The target is a thioredoxin family protein from Actinomycetota: MEITLQYFDGCPNWTTVERQLTELISGRPDLTLRRELVATAEQAERIGFRGSPSILVDGIDPFAYPNAPVGLACRIYATPAGPAGAPTKAQLREVLGDV

The starting design is an 88-residue minibinder: GVREEFLREIANLLYPFVEHDRPGWAEQLYELMLIFLGSAYVRFKKRIDRVEDEEERRRLEELMIEVLGRVKEGLREYVELRREAERQ

Predicted complex (target, then binder):
Amino acid sequence: MEITLQYFDGCPNWTTVERQLTELISGRPDLTLRRELVATAEQAERIGFRGSPSILVDGIDPFAYPNAPVGLACRIYATPAGPAGAPTKAQLREVLGDV
Amino acid sequence: GVREEFLREIANLLYPFVEHDRPGWAEQLYELMLIFLGSAYVRFKKRIDRVEDEEERRRLEELMIEVLGRVKEGLREYVELRREAERQ
């Protein structure tokens, strides 16, 4: 199962997600992490980037909601503690399929 | 161009604000939006500073400042209205 972290350098929350994903996939040989830098608005449109950070599980965004905008921007996540610039570690663990 | 990309990024930032507007969240959303708007200002200021035509550069700076100011004021007013309503 391939996990893709899509990110934009202008939105720093992706570094926390990168660290947490690295920890969660440790000891899971069935999981691989790929990083994809999104540098331009044209690239964001082409790949359907919904803001930084985005997490794809086998190419599918498990946090997507209907009509979420595509573009080079920071992303807001709904969490149990309120709105945030990234999912919680627990939310990340859930989408990775705990085994 | 720079103008269209700026306006599109601002619009993209505002859409999640509407989608995630929940009771008790307005102030946290506002604070998060200020961080994201600040990041956009820094990035677009650097791009605008590289525009060689002085008149175009000035127009872009004026547009950016006006749009960010109007957005921040509107968000602040919204948060104040939500605070008042939720105090009831």
């Amino acid at each position: 199962m391939e996990i893709t972290l899509q990110y934009f350098d202008g939105c720093p929350n992706w570094t926390t997600v990168e660290r947490q994903l690295t920890e969660l996939i440790s000891g899971r040989p069935d999981l691989t992490l790929r990083r994809e830098l999104v540098a331009t608005a044209e690239q964001a449109e082409r790949i359907g980037f919904r803001g930084s950070p985005s997490i794809l599980v086998d190419g599918i965004d498990p946090f997507a909601y209907p009509n979420a905008p595509v573009g080079l921007a920071c992303r807001i996540y709904a969490t149990p503690a309120g709105p945030a610039g990234a999912p919680t570690k627990a939310q990340l663990r859930e989408v990775l399929g705990d085994v | 161009g720079v103008r269209e990309e700026f306006l599109r990024e601002i619009a993209n930032l505002l859409y999640p604000f509407v989608e995630h507007d929940r009771p008790g969240w307005a102030e946290q959303l506002y604070e998060l939006m200020l961080i994201f708007l600040g990041s956009a200002y820094v990035r677009f200021k650097k791009r605008i500073d590289r525009v060689e035509d002085e008149e175009e550069r000035r127009r872009l700076e004026e547009l950016m400042i006006e749009v960010l100011g109007r957005v921040k004021e509107g968000l602040r007013e919204y948060v104040e209205l939500r605070r008042e309503a939720e105090r009831q």

The site consists mostly of target loops, one running from Phe8 to Asn13 and a longer stretch from Tyr65 to Gly85. They offer nonpolar side chains and exposed backbone to two binder helices. All structures and binding changes described here come from computation, and none has been checked by experiment.

## Variant 1

Problem: On the binder's second helix, Trp25 rests on target Ala78, Gly82 and Pro83, and Leu32 on target Ile76, Pro83 and Ala84. Does Trp25→Leu with Leu32→Val do anything to binding?

Solution: Yes, it greatly weakens predicted binding, and no reliable bound arrangement emerges. Both side chains shrink, probably leaving the target loop poorly covered.

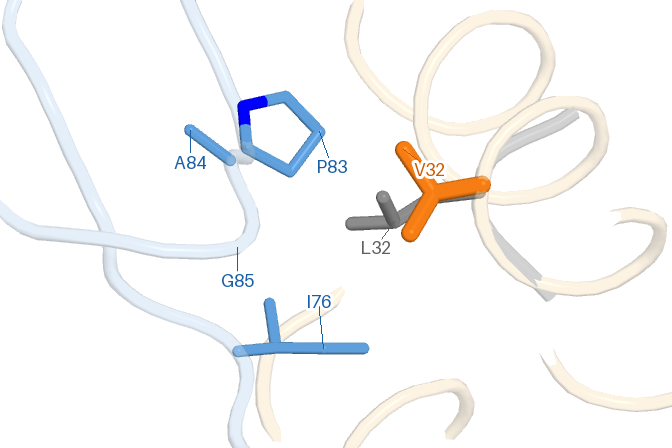
Leu32→Val overlaid on the earlier pose, with the old side chain gray, the new one orange, and target Ile76, Pro83 and Ala84 blue. Only one of the repeated predictions is pictured each time, with dashes for its possible hydrogen bonds; only those that persist from model to model count as bonds in the text.

## Variant 2

Problem: On the binder's first helix, Asn12 touches target Pro69, and Pro16 touches target Ile76. Is the variant with Asn12→Val and Pro16→Tyr a stronger binder?

Solution: No, it is predicted to be far weaker, and its placement is uncertain. Tyrosine may be too bulky here, or valine may suit the helix poorly.

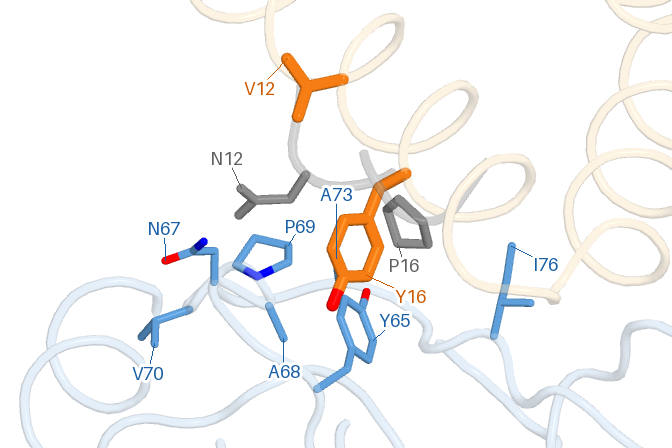
Asn12→Val and Pro16→Tyr overlaid on the earlier pose, near target Pro69, Ala73 and Ile76.

## Variant 3

Problem: Phe36, on the binder's second helix, lies against target Cys74 and Ile76. Does the Phe36→Tyr variant outperform the baseline?

Solution: Yes, it is predicted to, and it becomes the baseline. Tyr36 contacts target Pro12 and Cys74 and hydrogen-bonds to the Arg75 backbone. That bond plausibly outweighs the ring's lost contact with Ile76 and binder Leu13's with target Ala73.

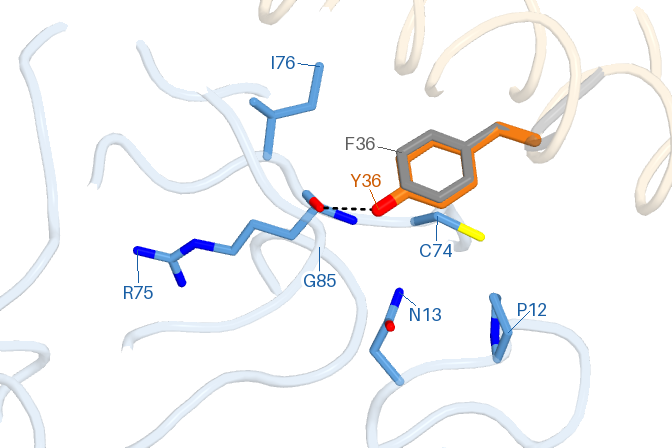
Phe36→Tyr beside target Pro12, Cys74, Arg75 and Ile76.

## Variant 4

Problem: First-helix Tyr15 covers target Tyr65, Asn67 and Pro69, while binder Tyr36 bonds to target Arg75. Is Tyr15→Arg with Tyr36→Phe an improvement or a regression?

Solution: A predicted regression. Arg15 reaches only target Pro69, and Phe36 meets target Cys74, Arg75 and Ile76 without the hydrogen bond. Either loss could be responsible.

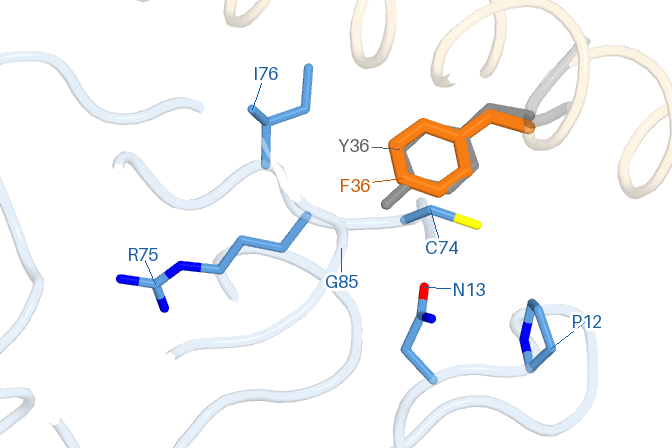
Tyr36→Phe beside target Cys74, Arg75 and Ile76.

## Variant 5

Problem: Binder Trp25 spans target Ala78, Gly82 and Pro83. How does Trp25→Thr rate as a modification?

Solution: Most likely harmful to predicted binding. Thr25 keeps only Pro83, although binder His20 gains target Tyr77. Threonine seems too small to bridge the loop as tryptophan's double ring does.

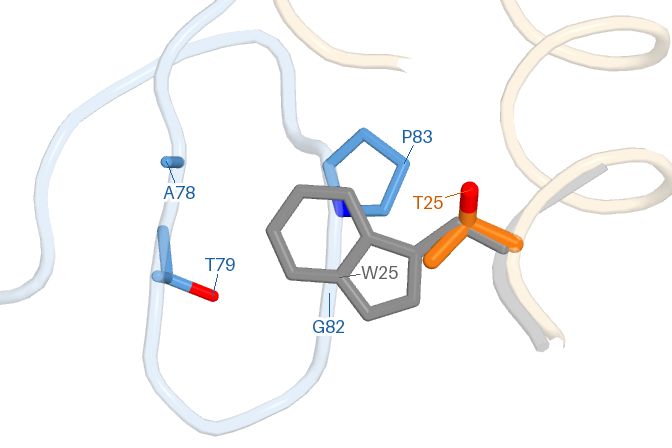
Trp25→Thr facing target Ala78, Gly82 and Pro83.

## Variant 6

Problem: Binder Tyr15 touches target Tyr65, Asn67 and Pro69, and binder Leu32 touches target Ile76 and Ala84. Where does Tyr15→Glu with Leu32→Arg land relative to the baseline?

Solution: Far below it in the prediction, with no dependable fit. Both substitutions put charge where uncharged side chains pack, and stripping water from those charges is probably costly.

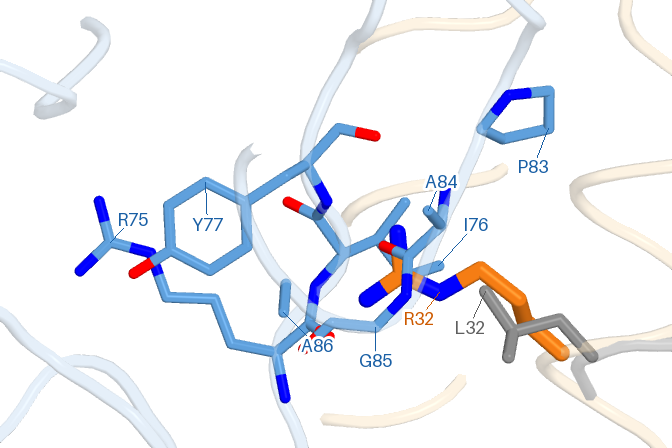
Leu32→Arg overlaid on the earlier pose, among target Ile76, Pro83 and Ala84.

## Variant 7

Problem: First-helix Glu5 leans on target Ala41, and binder Trp25 on target Ala78, Gly82 and Pro83. Does Glu5→Leu with Trp25→Val affect binding at all?

Solution: Yes, it weakens modelled binding. Leu5 only grazes Ala41, Val25 retains just Pro83, and binder Ser39 loses its hydrogen bond to target Gly10. Valine's short reach resembles threonine's, though Leu5 may also contribute.

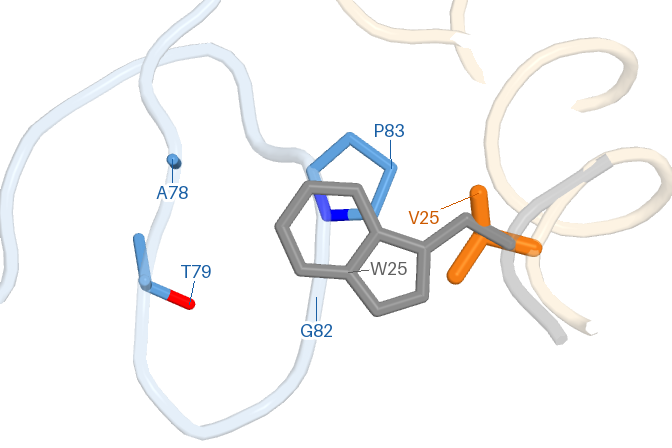
Trp25→Val facing target Ala78, Gly82 and Pro83.

## Variant 8

Problem: On the binder's second helix, Trp25 covers target Ala78, Gly82 and Pro83, and Ser39 hydrogen-bonds to the target's Gly10 backbone. Does Trp25→Asn with Ser39→Thr make a stronger binder?

Solution: No, it is expected to be much weaker, and no convincing complex forms. Asparagine lacks the broad ring, and threonine's added methyl might crowd the target backbone.

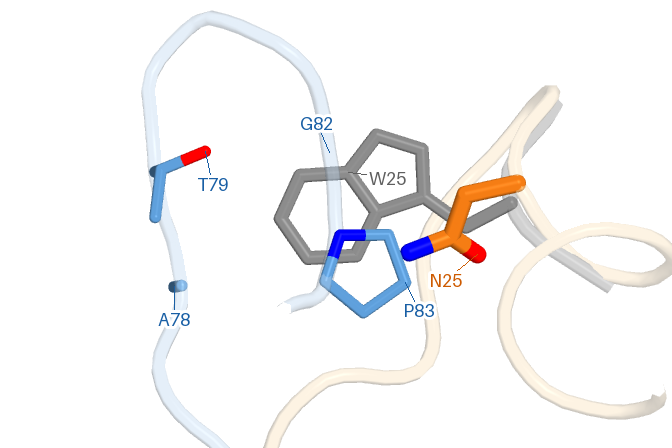
Trp25→Asn overlaid on the earlier pose, near target Ala78, Gly82 and Pro83.

## Variant 9

Problem: First-helix His20 sits against target Tyr65, Ile76 and Ala78 and hydrogen-bonds to the Ile76 backbone. Does the His20→Phe variant outperform the baseline?

Solution: Yes, its computed binding is better, and Phe20 joins Tyr36 in the baseline. The ring keeps those neighbours without the hydrogen bond, suggesting that this patch prefers a more hydrophobic partner. Elsewhere, binder Asn12 bonds to the target's Val70 backbone, Tyr36 gains target Ile76, and binder Pro16 leaves target Pro69.

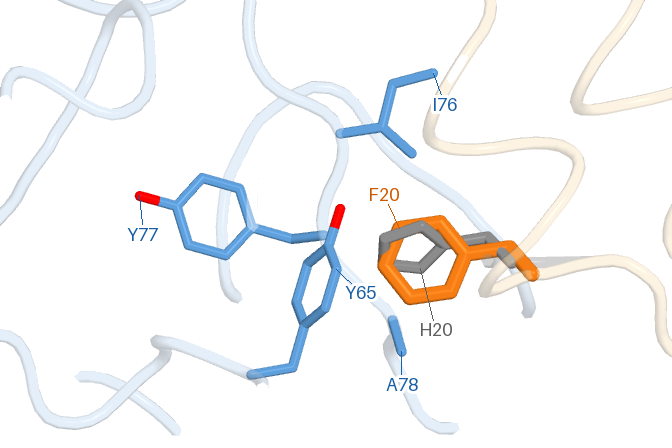
His20→Phe among target Tyr65, Ile76, Tyr77 and Ala78.

## Variant 10

Problem: Binder Trp25 still lies across target Ala78, Gly82 and Pro83. Is Trp25→Gln an improvement or a regression?

Solution: A regression, as modelled. Gln25 touches only Pro83. Binder Gln28 gains contact with target Gly82 and a bond to the Pro83 backbone, and binder Pro16 regains target Pro69, but these apparently cannot replace the ring.

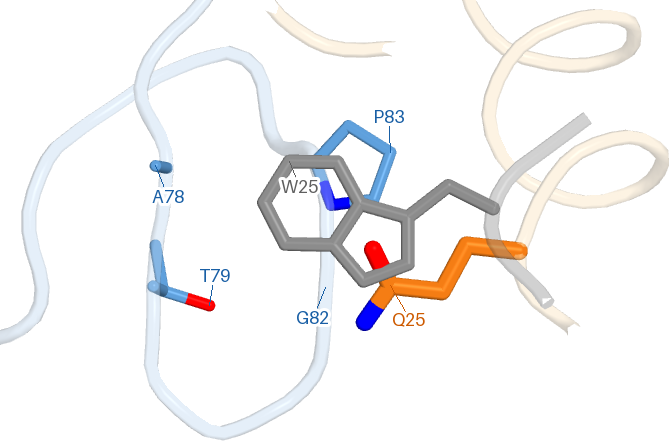
Trp25→Gln facing target Ala78, Gly82 and Pro83.

## Variant 11

Problem: Binder Trp25 and Leu32 share target Pro83, with Leu32 also against target Ile76 and Ala84. How does Trp25→Leu with Leu32→Met rate?

Solution: Most likely very harmful, by prediction, and the binder cannot be placed reliably. Both replacements are hydrophobic, so size and shape appear to matter too.

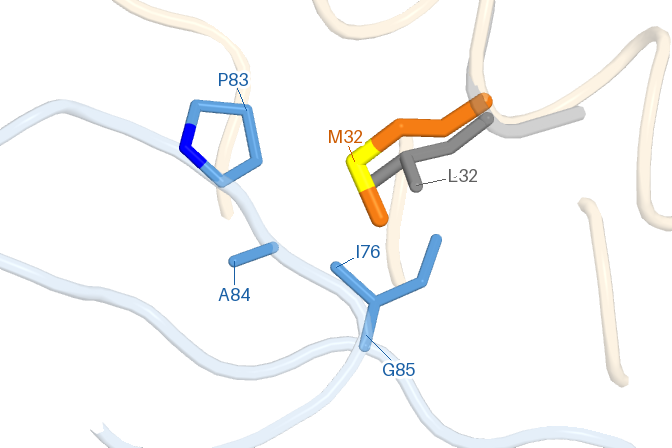
Leu32→Met near target Ile76, Pro83 and Ala84.

## Variant 12

Problem: Leu29 and Leu32, on the binder's second helix, both press on target Ile76 and Pro83. Where does Leu29→Arg with Leu32→Ser land relative to the baseline?

Solution: Far below it in predicted binding, with no trustworthy arrangement. A charged residue and a small polar one probably dismantle the hydrophobic surface facing this loop.

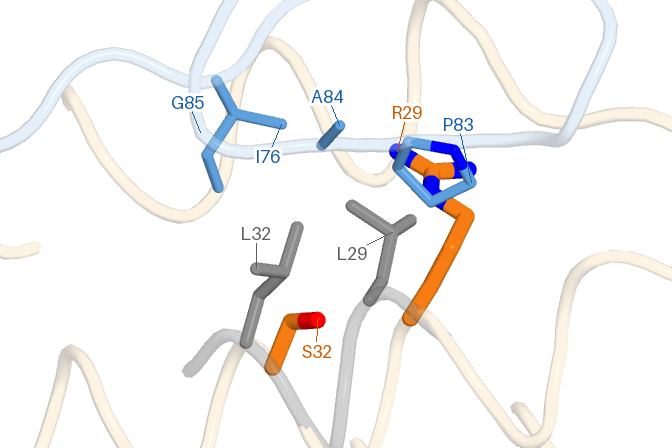
Leu29→Arg and Leu32→Ser near target Ile76, Pro83 and Ala84.

## Variant 13

Problem: Further along the binder's second helix, Arg43 contacts target Phe8 and Gly10. Does Arg43→Leu do anything to binding?

Solution: Yes, it sharply weakens predicted binding and leaves the docking uncertain. A long side chain with a polar tip may suit this spot, though the contacts alone do not explain so large a drop.

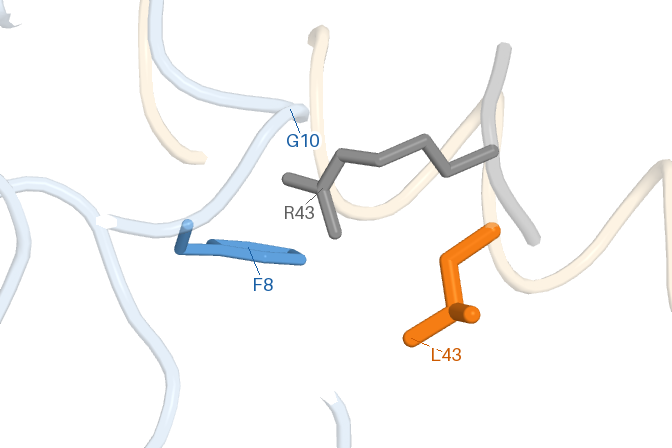
Arg43→Leu overlaid on the earlier pose, beside target Phe8 and Gly10.

## Variant 14

Problem: Binder Trp25 meets target Ala78, Gly82 and Pro83, and binder Leu32 meets target Ile76, Pro83 and Ala84. Is the variant with Trp25→Ile and Leu32→Phe a stronger binder?

Solution: No, it is computed to be far weaker, without a well-defined complex. A ring at position 32 does not make up for the one removed at 25, and may itself crowd the loop.

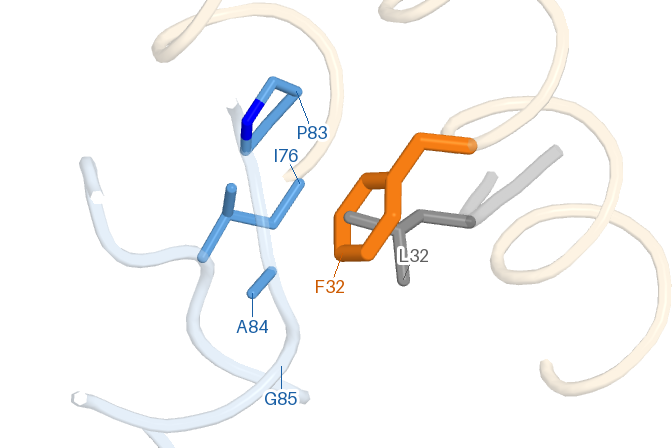
Leu32→Phe near target Ile76, Pro83 and Ala84.

## Variant 15

Problem: Binder Phe20 touches target Tyr65, Ile76 and Ala78, and binder Arg43 touches target Phe8 and Gly10. Does Phe20→Tyr with Arg43→Glu outperform the baseline?

Solution: No, it is predicted to underperform. Tyr20 loses Tyr65, Glu43 loses Gly10, and binder Glu9 parts from target Ala73. The added hydroxyl, the reversed charge or both may loosen the fit.

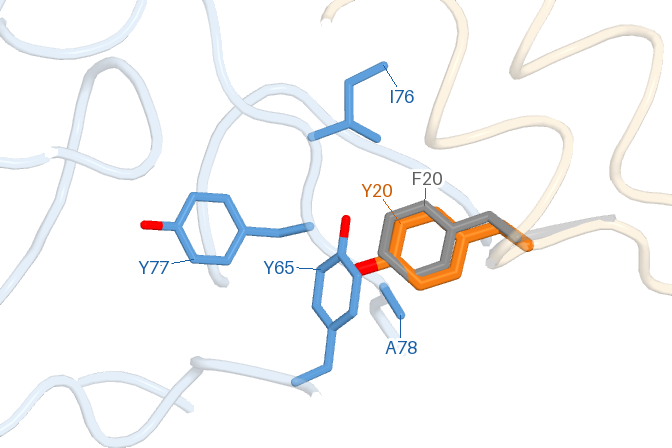
Phe20→Tyr among target Tyr65, Ile76 and Ala78.

## Variant 16

Problem: Arg22, in a binder loop, only brushes target Ala78. Is Arg22→Met an improvement or a regression?

Solution: A computed regression. Met22 makes no lasting contact with the target, while binder Tyr36 gains target Pro12. These contacts do not explain the decline.

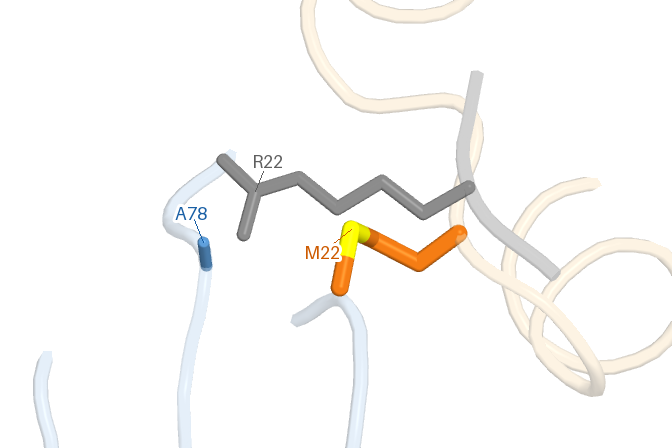
Arg22→Met near target Ala78.

## Variant 17

Problem: Binder Pro16 touches target Ile76. Binder Tyr36 lies on target Cys74 and Ile76 and hydrogen-bonds to target Asn13 and the Arg75 backbone. How does Pro16→Gln with Tyr36→Phe rate?

Solution: Most likely very beneficial to predicted binding, and both enter the baseline. Gln16 contacts target Pro69 and Ile76 and hydrogen-bonds to the backbone of Cys74 and Ile76. Phe36 rests on target Cys74, Arg75, Ile76 and Gly85.

Binder Tyr15 gains a bond to the target's Asn67 backbone, and binder Ile35 reaches target Pro12. Binder Asn12 trades its bond to target Val70 for contact with Ala73, and binder Arg8 loses its salt bridge to target Glu45. Glutamine's amide plausibly suits the exposed backbone, and removing proline may steady the helix, but this pair does not separate the two substitutions.

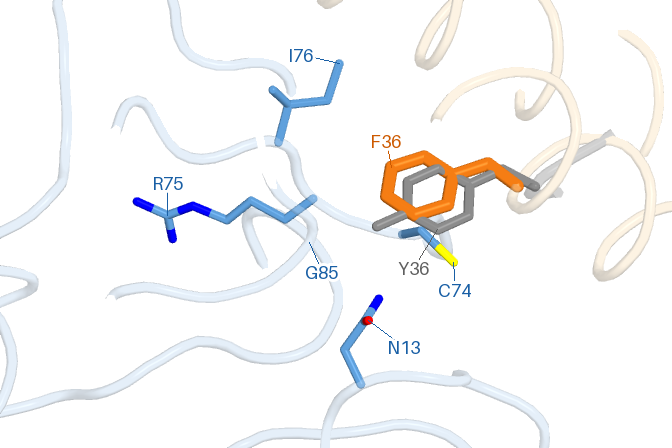
Tyr36→Phe beside target Cys74, Arg75, Ile76 and Gly85.

## Variant 18

Problem: Binder Gln16 touches target Pro69 and bonds to the backbone of target Cys74 and Ile76. Where does the Gln16→Ala variant land relative to the baseline?

Solution: Below it, as predicted. Ala16 merely touches Ile76, although binder Arg8 recovers its salt bridge and Asn12 its earlier bond, giving up target Ala73. Since alanine suits helices well, the drop suggests that glutamine's own contacts matter.

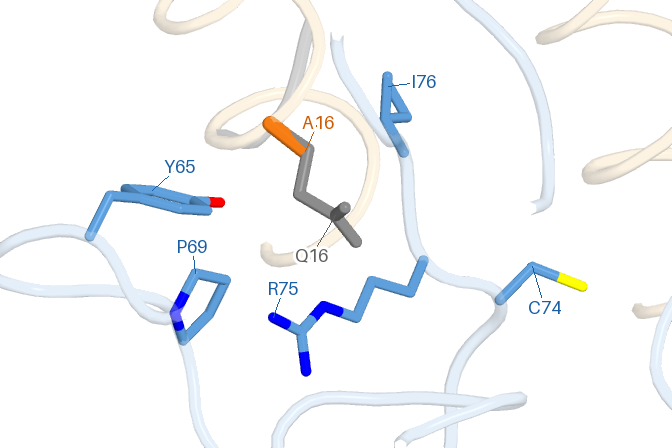
Gln16→Ala beside target Pro69, Cys74 and Ile76.

## Variant 19

Problem: First-helix Phe17 makes only glancing contact with target Ile76. Does Phe17→Leu do anything to binding at all?

Solution: Not really. It is predicted to be about neutral, and the baseline keeps Phe17. Leu17 likewise skims Ile76, while binder Phe36 loses contact with that residue. Position 17 probably adds little to the interface.

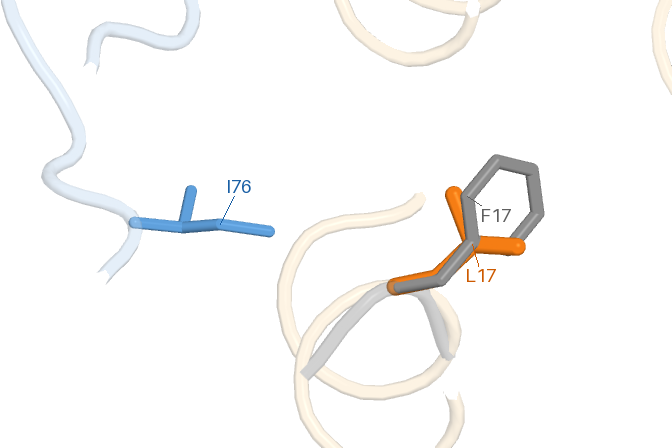
Phe17→Leu near target Ile76.

## What this target wants

The best design overall is variant 17, predicted to bind far better than the start. It carries Pro16→Gln and His20→Phe, with position 36 back at phenylalanine.

Its sequence is: GVREEFLREIANLLYQFVEFDRPGWAEQLYELMLIFLGSAYVRFKKRIDRVEDEEERRRLEELMIEVLGRVKEGLREYVELRREAERQ

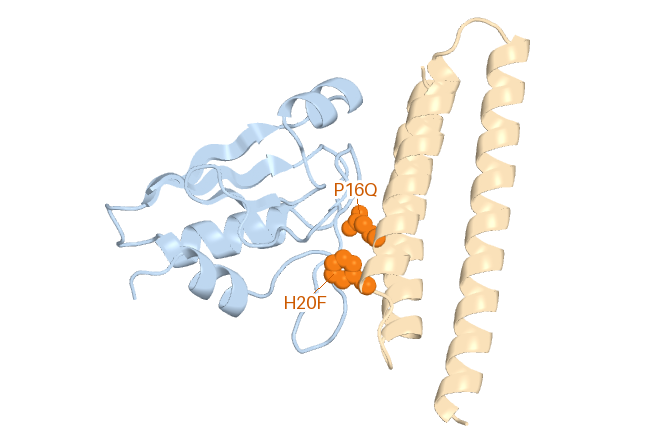
The whole final complex, with the target pale blue, the binder pale orange, and Pro16→Gln and His20→Phe as orange spheres.

The predictions favor a binder that surrounds target Ile76 and Pro83 with well-fitted hydrophobic side chains while hydrogen-bonding to nearby backbone. On the first helix, that means glutamine at 16 for the backbone of target Cys74 and Ile76, and a nonpolar ring at 20. Binder Tyr15 also appears worth keeping, though it is changed only in pairs.

On the second helix, they favor tryptophan's broad ring at 25, leucines at 29 and 32, an aromatic at 36 and arginine at 43. The evidence for the leucines also comes only from paired substitutions. At 36, tyrosine helps in the starting design, while the best design uses phenylalanine alongside Gln16.

The predictions argue against shrinking binder Trp25, putting charge into the hydrophobic face, or exchanging binder Arg43 for leucine or Arg22 for methionine.